The surface this nanobody covers is formed by strands, helical segments and loops, with hydrophobic side chains lying among acidic and polar ones. It belongs to a TrkA family potassium uptake protein from Bacillota, of which the sequence below may be one domain.

Target: MKQFVVIGCGRFGSSIARTLSSLGYEVLAIDIDGERVQDISEEVTYAVQADVTDENVLKELGIGNFDAAIISIGSNYQASIMATLIAKELGVKRVVAKAHDILHGKVLSKIGADKVVYPERDMGVRVAHNANDIVLKEDILVVIGSTSDIRRIEKSAGD

Starting nanobody: QVQLQESGGGLVQPGGSLRLSCTASESIKKPVGRGWYRQISGKERELVARISLVVTNTDYSDSVKGRFTITRDNTKNTVYLQMNSLKRGDTAVYYCNARQLIRSEFYDIWGQGTQVTVSS

Predicted starting complex, target first:
Amino acid sequence: MKQFVVIGCGRFGSSIARTLSSLGYEVLAIDIDGERVQDISEEVTYAVQADVTDENVLKELGIGNFDAAIISIGSNYQASIMATLIAKELGVKRVVAKAHDILHGKVLSKIGADKVVYPERDMGVRVAHNANDIVLKEDILVVIGSTSDIRRIEKSAGD
Amino acid sequence: QVQLQESGGGLVQPGGSLRLSCTASESIKKPVGRGWYRQISGKERELVARISLVVTNTDYSDSVKGRFTITRDNTKNTVYLQMNSLKRGDTAVYYCNARQLIRSEFYDIWGQGTQVTVSS
Repeated sequence: MKQFVVIGCGRFGSSIARTLSSLGYEVLAIDIDGERVQDISEEVTYAVQADVTDENVLKELGIGNFDAAIISIGSNYQASIMATLIAKELGVKRVVAKAHDILHGKVLSKIGADKVVYPERDMGVRVAHNANDIVLKEDILVVIGSTSDIRRIEKSAGD
Repeated sequence: QVQLQESGGGLVQPGGSLRLSCTASESIKKPVGRGWYRQISGKERELVARISLVVTNTDYSDSVKGRFTITRDNTKNTVYLQMNSLKRGDTAVYYCNARQLIRSEFYDIWGQGTQVTVSS
């Protein structure tokens, strides 16, 4: 069974966590905000309140063998960078990080994020066509959008 | 206050088996793990086996892999340590542990310990 950790349970992160769980994967959701953790706790395998800039937290939670870490931290650039670094150092197989702008994305890429996504920018473009995100066959990224949008992306990724 | 009670320790011959039990007096708040540690006389407490409550994972120290098995009964707030093929070097006080994560801080709850003695 594939295991995912979603760090940051705002709009984008919680949508990913719920979708991964609905697909039958084991999902650990982490947010510093207790209300966000409570909101998602019955929709994922596990939800914990924690500050992920503390390396010991992620290490002690045992995320190093996870198939992917989704770093979806909102406005705190430092926390975003630290969580990405820690996930890579712990040996998570695939690290996907949300970026707020091009410079943030360049930093995330240079420190080891395997994929950088821009959901505010990308969602804006996809809302003009359909609310959607990226589905990669090998990476198992979650799509935010309608069922018809998911079907189109699955065809595109299905070589 | 949550209290952990170990049972099942005792005297056993080399090659024998014991099953330790650890029952929590009530549900543990925000648990992230349950485990067994041991203290060999003159040494510091060391991990024996740990089961995560937030991922599907168990950890064993190298010295017990293949011989010891940790299991959990969620309905009884109880964890077990099945100890097979016991060796004289397994003689120790065995402590049950529960670990909490509250506001990014880890807290440990410890039992009082149960003696396991492997001797002919």

Residues are numbered sequentially along each chain, not by an antibody scheme. Binding has not been measured; all structures and outcomes here are computed predictions. Each round edits the best design so far and is compared with it.

## Round 1: F106T

Binder F106, in CDR3, rests against target V57 and E60. Replacing it with threonine is predicted to be deleterious, and phenylalanine stays. The variant cannot be placed reliably, which suggests that the starting interface depends on the ring's broad surface.

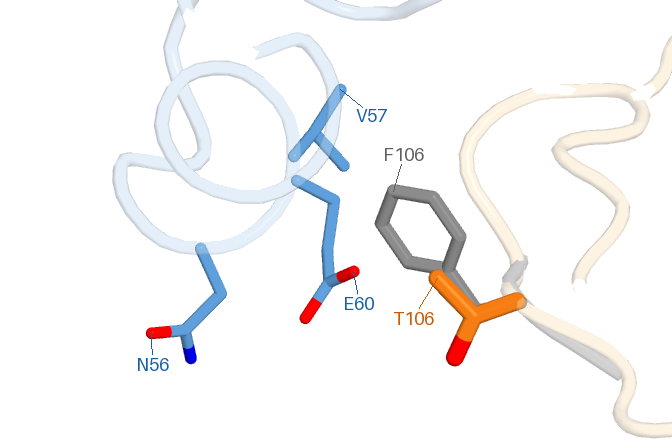
F106T beside target N56, V57 and E60, with the old side chain gray, the new one orange and target residues blue. Here and below, any dashes link polar atoms that lie close in one sampled model; a bond that most other predictions lack is treated as absent in the text.

## Round 2: R34M

Methionine replaces binder R34, a CDR1 residue with no lasting target contact. The edit is predicted to be neutral and is not kept. Methionine also stays clear of the target, and binder T56 loses a backbone hydrogen bond to target E26 at no evident cost.

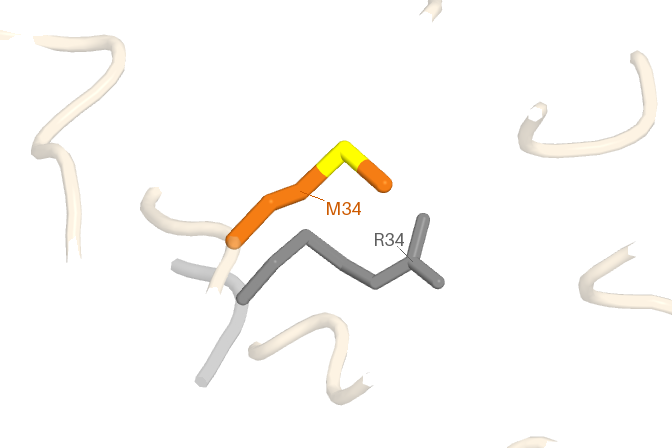
R34M, with no target residue near enough to draw.

## Round 3: T56N

In CDR2, binder T56 hydrogen-bonds to target E26 through both backbone and side chain. Asparagine here is predicted to be neutral, so threonine remains. The bonds disappear while binder V54 gains contact with target L61, perhaps compensating.

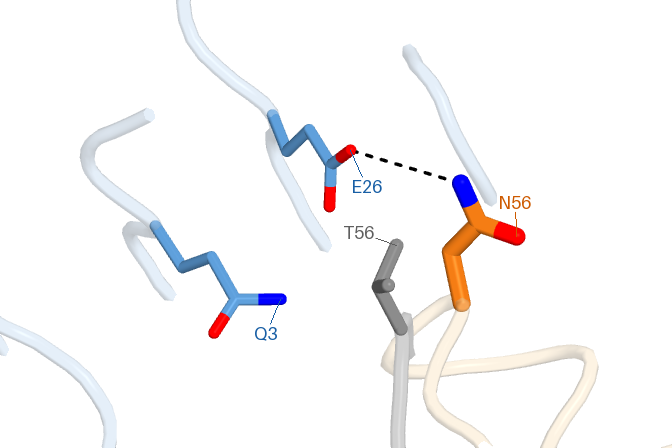
T56N with target Q3 and E26.

## Round 4: V54Y

Binder V54, also in CDR2, lies against target Y46. Enlarging it to tyrosine is predicted to be beneficial, and the edit is carried forward. The new side chain reaches target L28, Y46, L61 and F66 and hydrogen-bonds to the L61 backbone. It probably covers a hydrophobic patch that valine is too short to span.

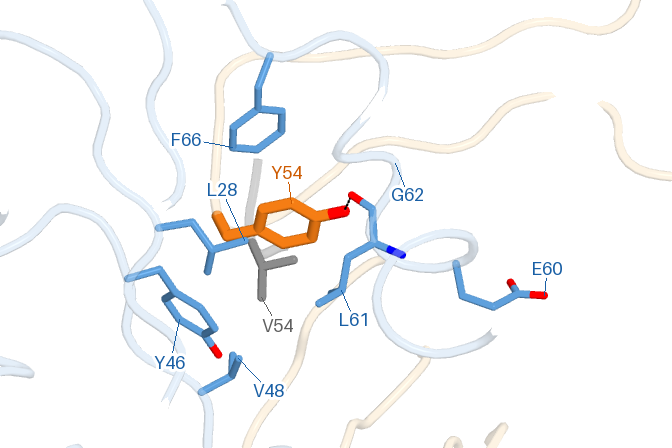
V54Y among target L28, Y46, V48, L61 and F66.

## Round 5: T56N

With Y54 in place, asparagine again replaces binder T56, which now hydrogen-bonds to target Q3 as well as E26. This time the edit is predicted to be deleterious and is dropped. Asparagine only grazes Q3. Despite some gains elsewhere, binder Y54 loses its hydrogen bond to target L61 and its contact with F66. The cost of this edit seems to depend on its neighbours.

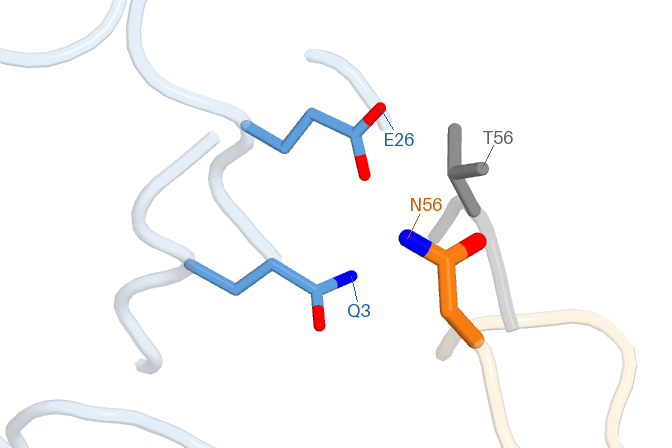
T56N alongside target Q3 and E26.

## Round 6: S104I and F106I

Two CDR3 residues become isoleucine: S104, which hydrogen-bonds to the backbone of target D51, and F106, which contacts target V57, E60 and L61. The pair is predicted to be strongly deleterious and is discarded. No dependable binding geometry emerges. Losing the hydroxyl, the ring or both could be responsible.

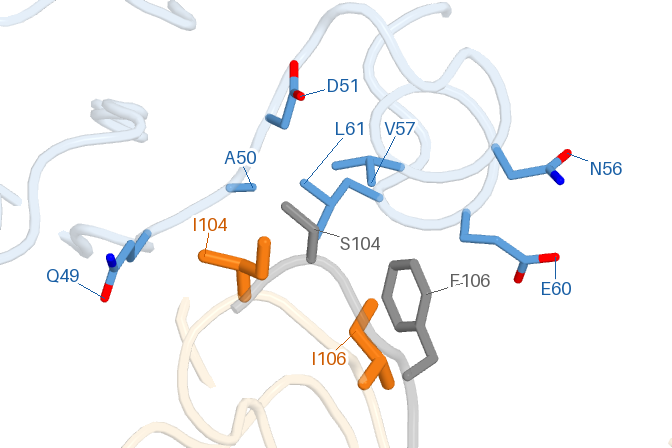
S104I and F106I laid onto the earlier design's pose, near target D51, V57, E60 and L61.

## Round 7: S104N and F106T

The same binder residues, with the same starting contacts, now become asparagine and threonine. Together they are predicted to be beneficial, and both are kept. N104 preserves the bond to the target D51 backbone and adds packing against D51 and V57, while T106 touches only E60. Binder R50 gains a salt bridge to target E60, and binder Y54 exchanges its F66 contact and L61 hydrogen bond for contact with target V48. Asparagine may make up for the missing ring, but neither edit is tested alone in this background.

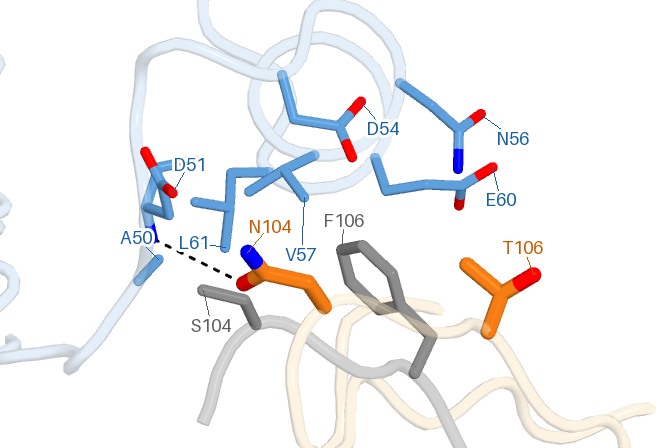
S104N and F106T with target D51, D54, N56, V57 and E60.

## Round 8: L53Y

Binder L53, in CDR2, hydrogen-bonds through its backbone to target Y46. Tyrosine is predicted to be beneficial here and joins the design. It scarcely meets Y46, so its own contacts do not explain the gain. Elsewhere, binder framework residue N74 gains a hydrogen bond to target Y46, binder N104 gains one to target D54, and binder L101 shifts from target L61 to E60. The salt bridges from binder R50 and R99 to E60 are lost. The benefit may come from this resettling.

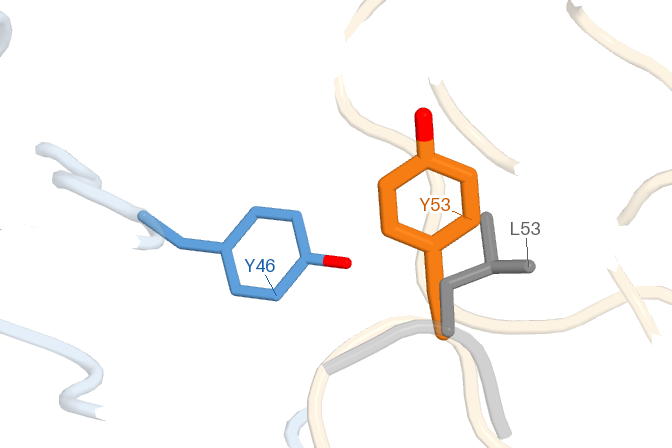
L53Y next to target Y46.

## Round 9: Y53D and Y54D

Aspartate replaces both binder Y53, which brushes target Y46, and Y54, which covers target L28, Y46, V48 and L61. The predicted effect is strongly deleterious, and both tyrosines stay. The variant finds no convincing placement, plausibly because carboxylates are costly to strip of water against a hydrophobic patch.

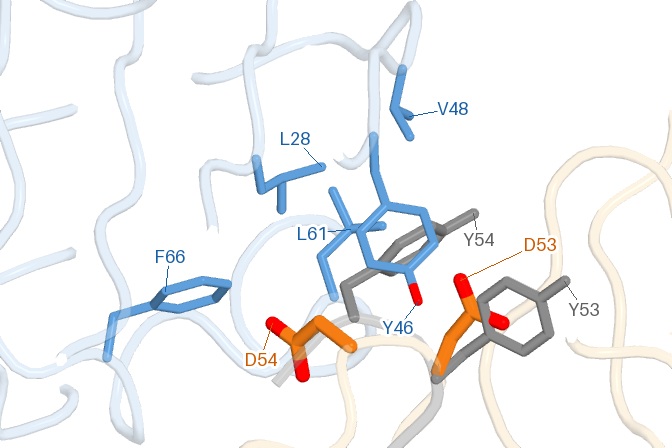
Y53D and Y54D laid onto the earlier design's pose, near target L28, Y46, V48 and L61.

## Round 10: S52A and Y54F

Each edit removes a CDR2 hydroxyl, one from S52, which has no stable target contact, and one from Y54 on the hydrophobic patch. This combination is predicted to be strongly deleterious and is set aside. The binder shifts, leaving F54 with only target Y46 and A52 just reaching target L61. Either hydroxyl might help position the loop.

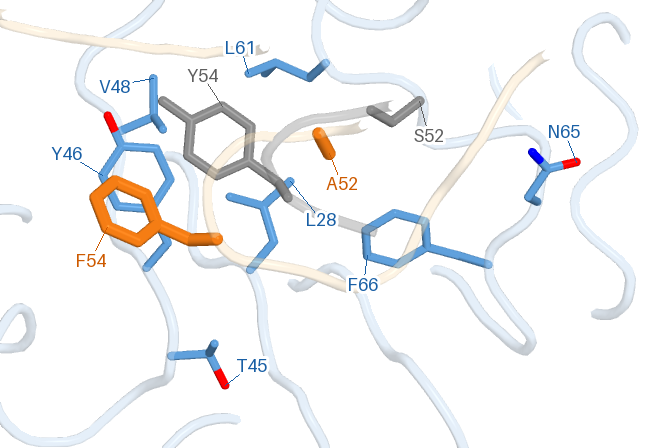
S52A and Y54F with target L28, Y46, V48 and L61.

## Round 11: L101E

Binder L101, in CDR3, sits against target V57 and E60. Glutamate in its place is predicted to be strongly deleterious, so leucine is retained. The modelled complex becomes unreliable, probably because a negative charge replaces a nonpolar contact beside acidic E60.

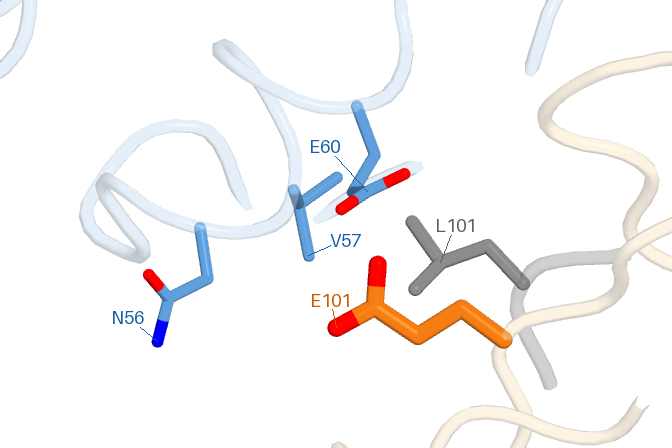
L101E near target N56, V57 and E60.

## Round 12: V55T

In CDR2, binder V55 nestles among target Q3, G62, N65 and F66. The similarly sized threonine is predicted to be strongly deleterious and is not adopted. It holds only N65 and F66, and binder T56 loses both hydrogen bonds to Q3. A hydroxyl appears to be a poor substitute for a methyl here.

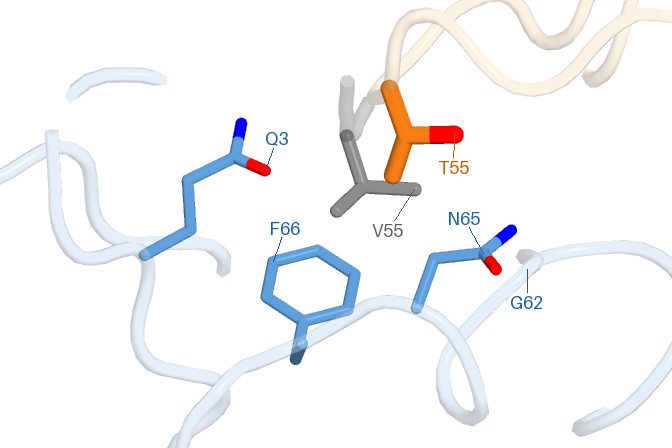
V55T among target Q3, G62, N65 and F66.

## Round 13: Y54H and N57S

Histidine replaces binder Y54 on the hydrophobic patch, and serine replaces CDR2 residue N57, which touches and hydrogen-bonds to target N65. Jointly they are predicted to be strongly deleterious, and neither is kept. The binder moves, with H54 engaging only target Y46 and S57 turning to target G62, while binder V55 loses most of its contacts. The smaller, more polar ring may cover the patch poorly.

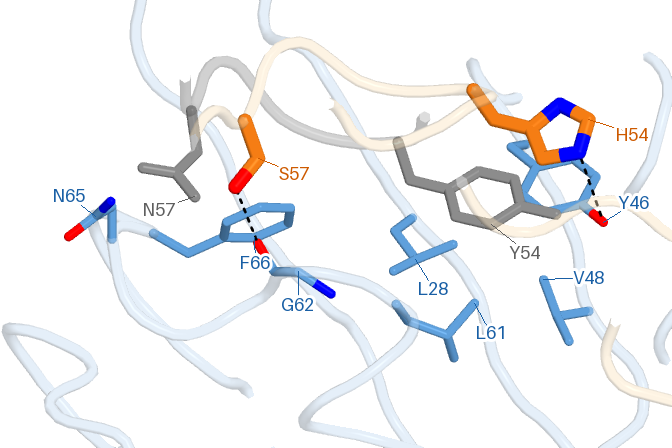
Y54H and N57S with target L28, Y46, L61, G62 and N65.

## Round 14: V55I

Binder V55, still against target Q3, G62, N65 and F66, gains one carbon. Isoleucine is predicted to be strongly deleterious, and valine stays. Contact with G62 goes, as do the binder T56 backbone bond to target Q3 and the binder N104 bond to target D54. Taken with the threonine result, this suggests a site sensitive to both size and polarity.

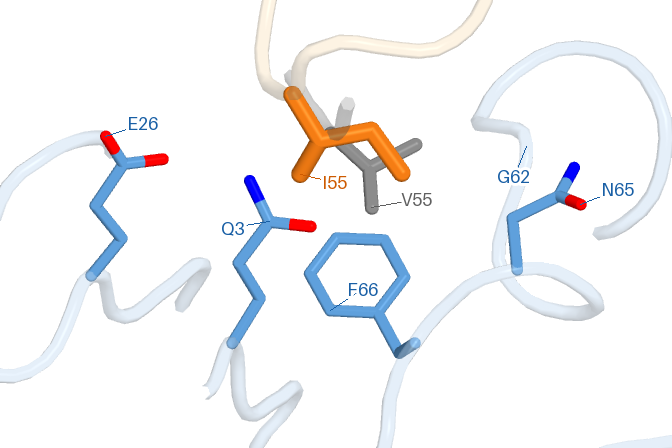
V55I among target Q3, G62, N65 and F66.

## Round 15: V32N

Binder V32, in CDR1, leans on target E60. Changing it to asparagine is predicted to be strongly deleterious, and the edit is dropped. With no trustworthy arrangement to inspect, the cause is uncertain; valine may provide nonpolar packing that an amide cannot.

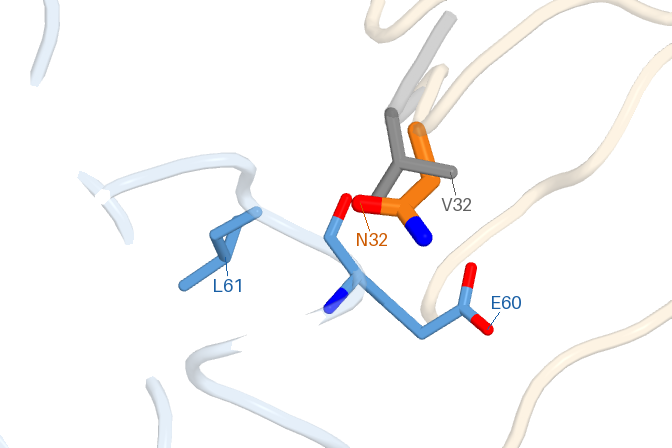
V32N beside target E60 and L61.

## Round 16: N57S

Serine now replaces binder N57, the partner of target N65, as a single edit. The predicted effect is neutral, and asparagine remains. Serine keeps both the packing and the hydrogen bond to N65. This points to Y54H, alone or in combination, as the source of the loss in round 13.

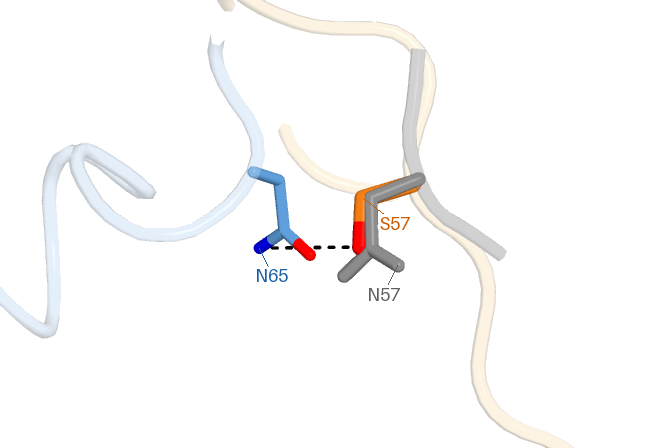
N57S next to target N65.

## What the predictions favor

The best design overall carries L53Y, V54Y, S104N and F106T. It is predicted to be far better than the start, with moderate confidence in its interface.

Final nanobody: QVQLQESGGGLVQPGGSLRLSCTASESIKKPVGRGWYRQISGKERELVARISYYVTNTDYSDSVKGRFTITRDNTKNTVYLQMNSLKRGDTAVYYCNARQLIRNETYDIWGQGTQVTVSS

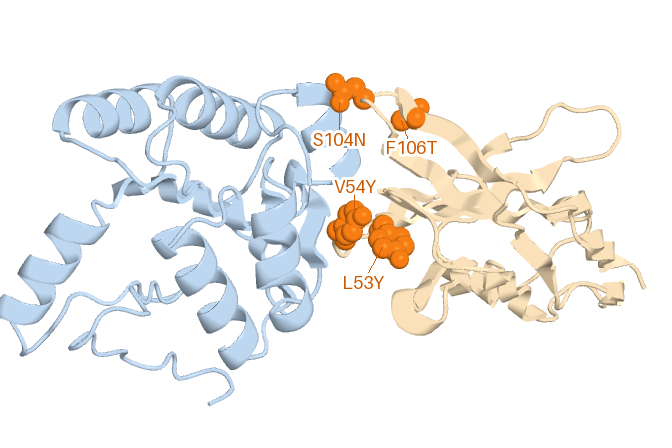
The final complex, with the target pale blue, the binder pale orange and side chains that differ from the start as orange spheres.

The predictions favor a binder anchored by CDR2, with tyrosine at position 54 spanning target L28, Y46, V48 and L61, and valine at 55 fitting among Q3, G62, N65 and F66. Tyrosine at 53 helps, apparently indirectly. Binder V32 and L101 supply nonpolar packing against target E60, with L101 also reaching V57.

Around this core, the favored binder side chains form hydrogen bonds: threonine at 56 to target Q3, asparagine or serine at 57 to N65, and asparagine at 104 to D54, the last in combination with threonine at 106.

The predictions argue against acidic residues at binder position 101 or at 53 and 54 together, asparagine at 32 or 56, a larger or more polar residue at 55, and paired isoleucines at 104 and 106. Every variant that replaces Y54 fares much worse, though each carries a second edit. Salt bridges to target E60 appear dispensable, whereas close nonpolar packing bordered by hydrogen bonds appears worth preserving.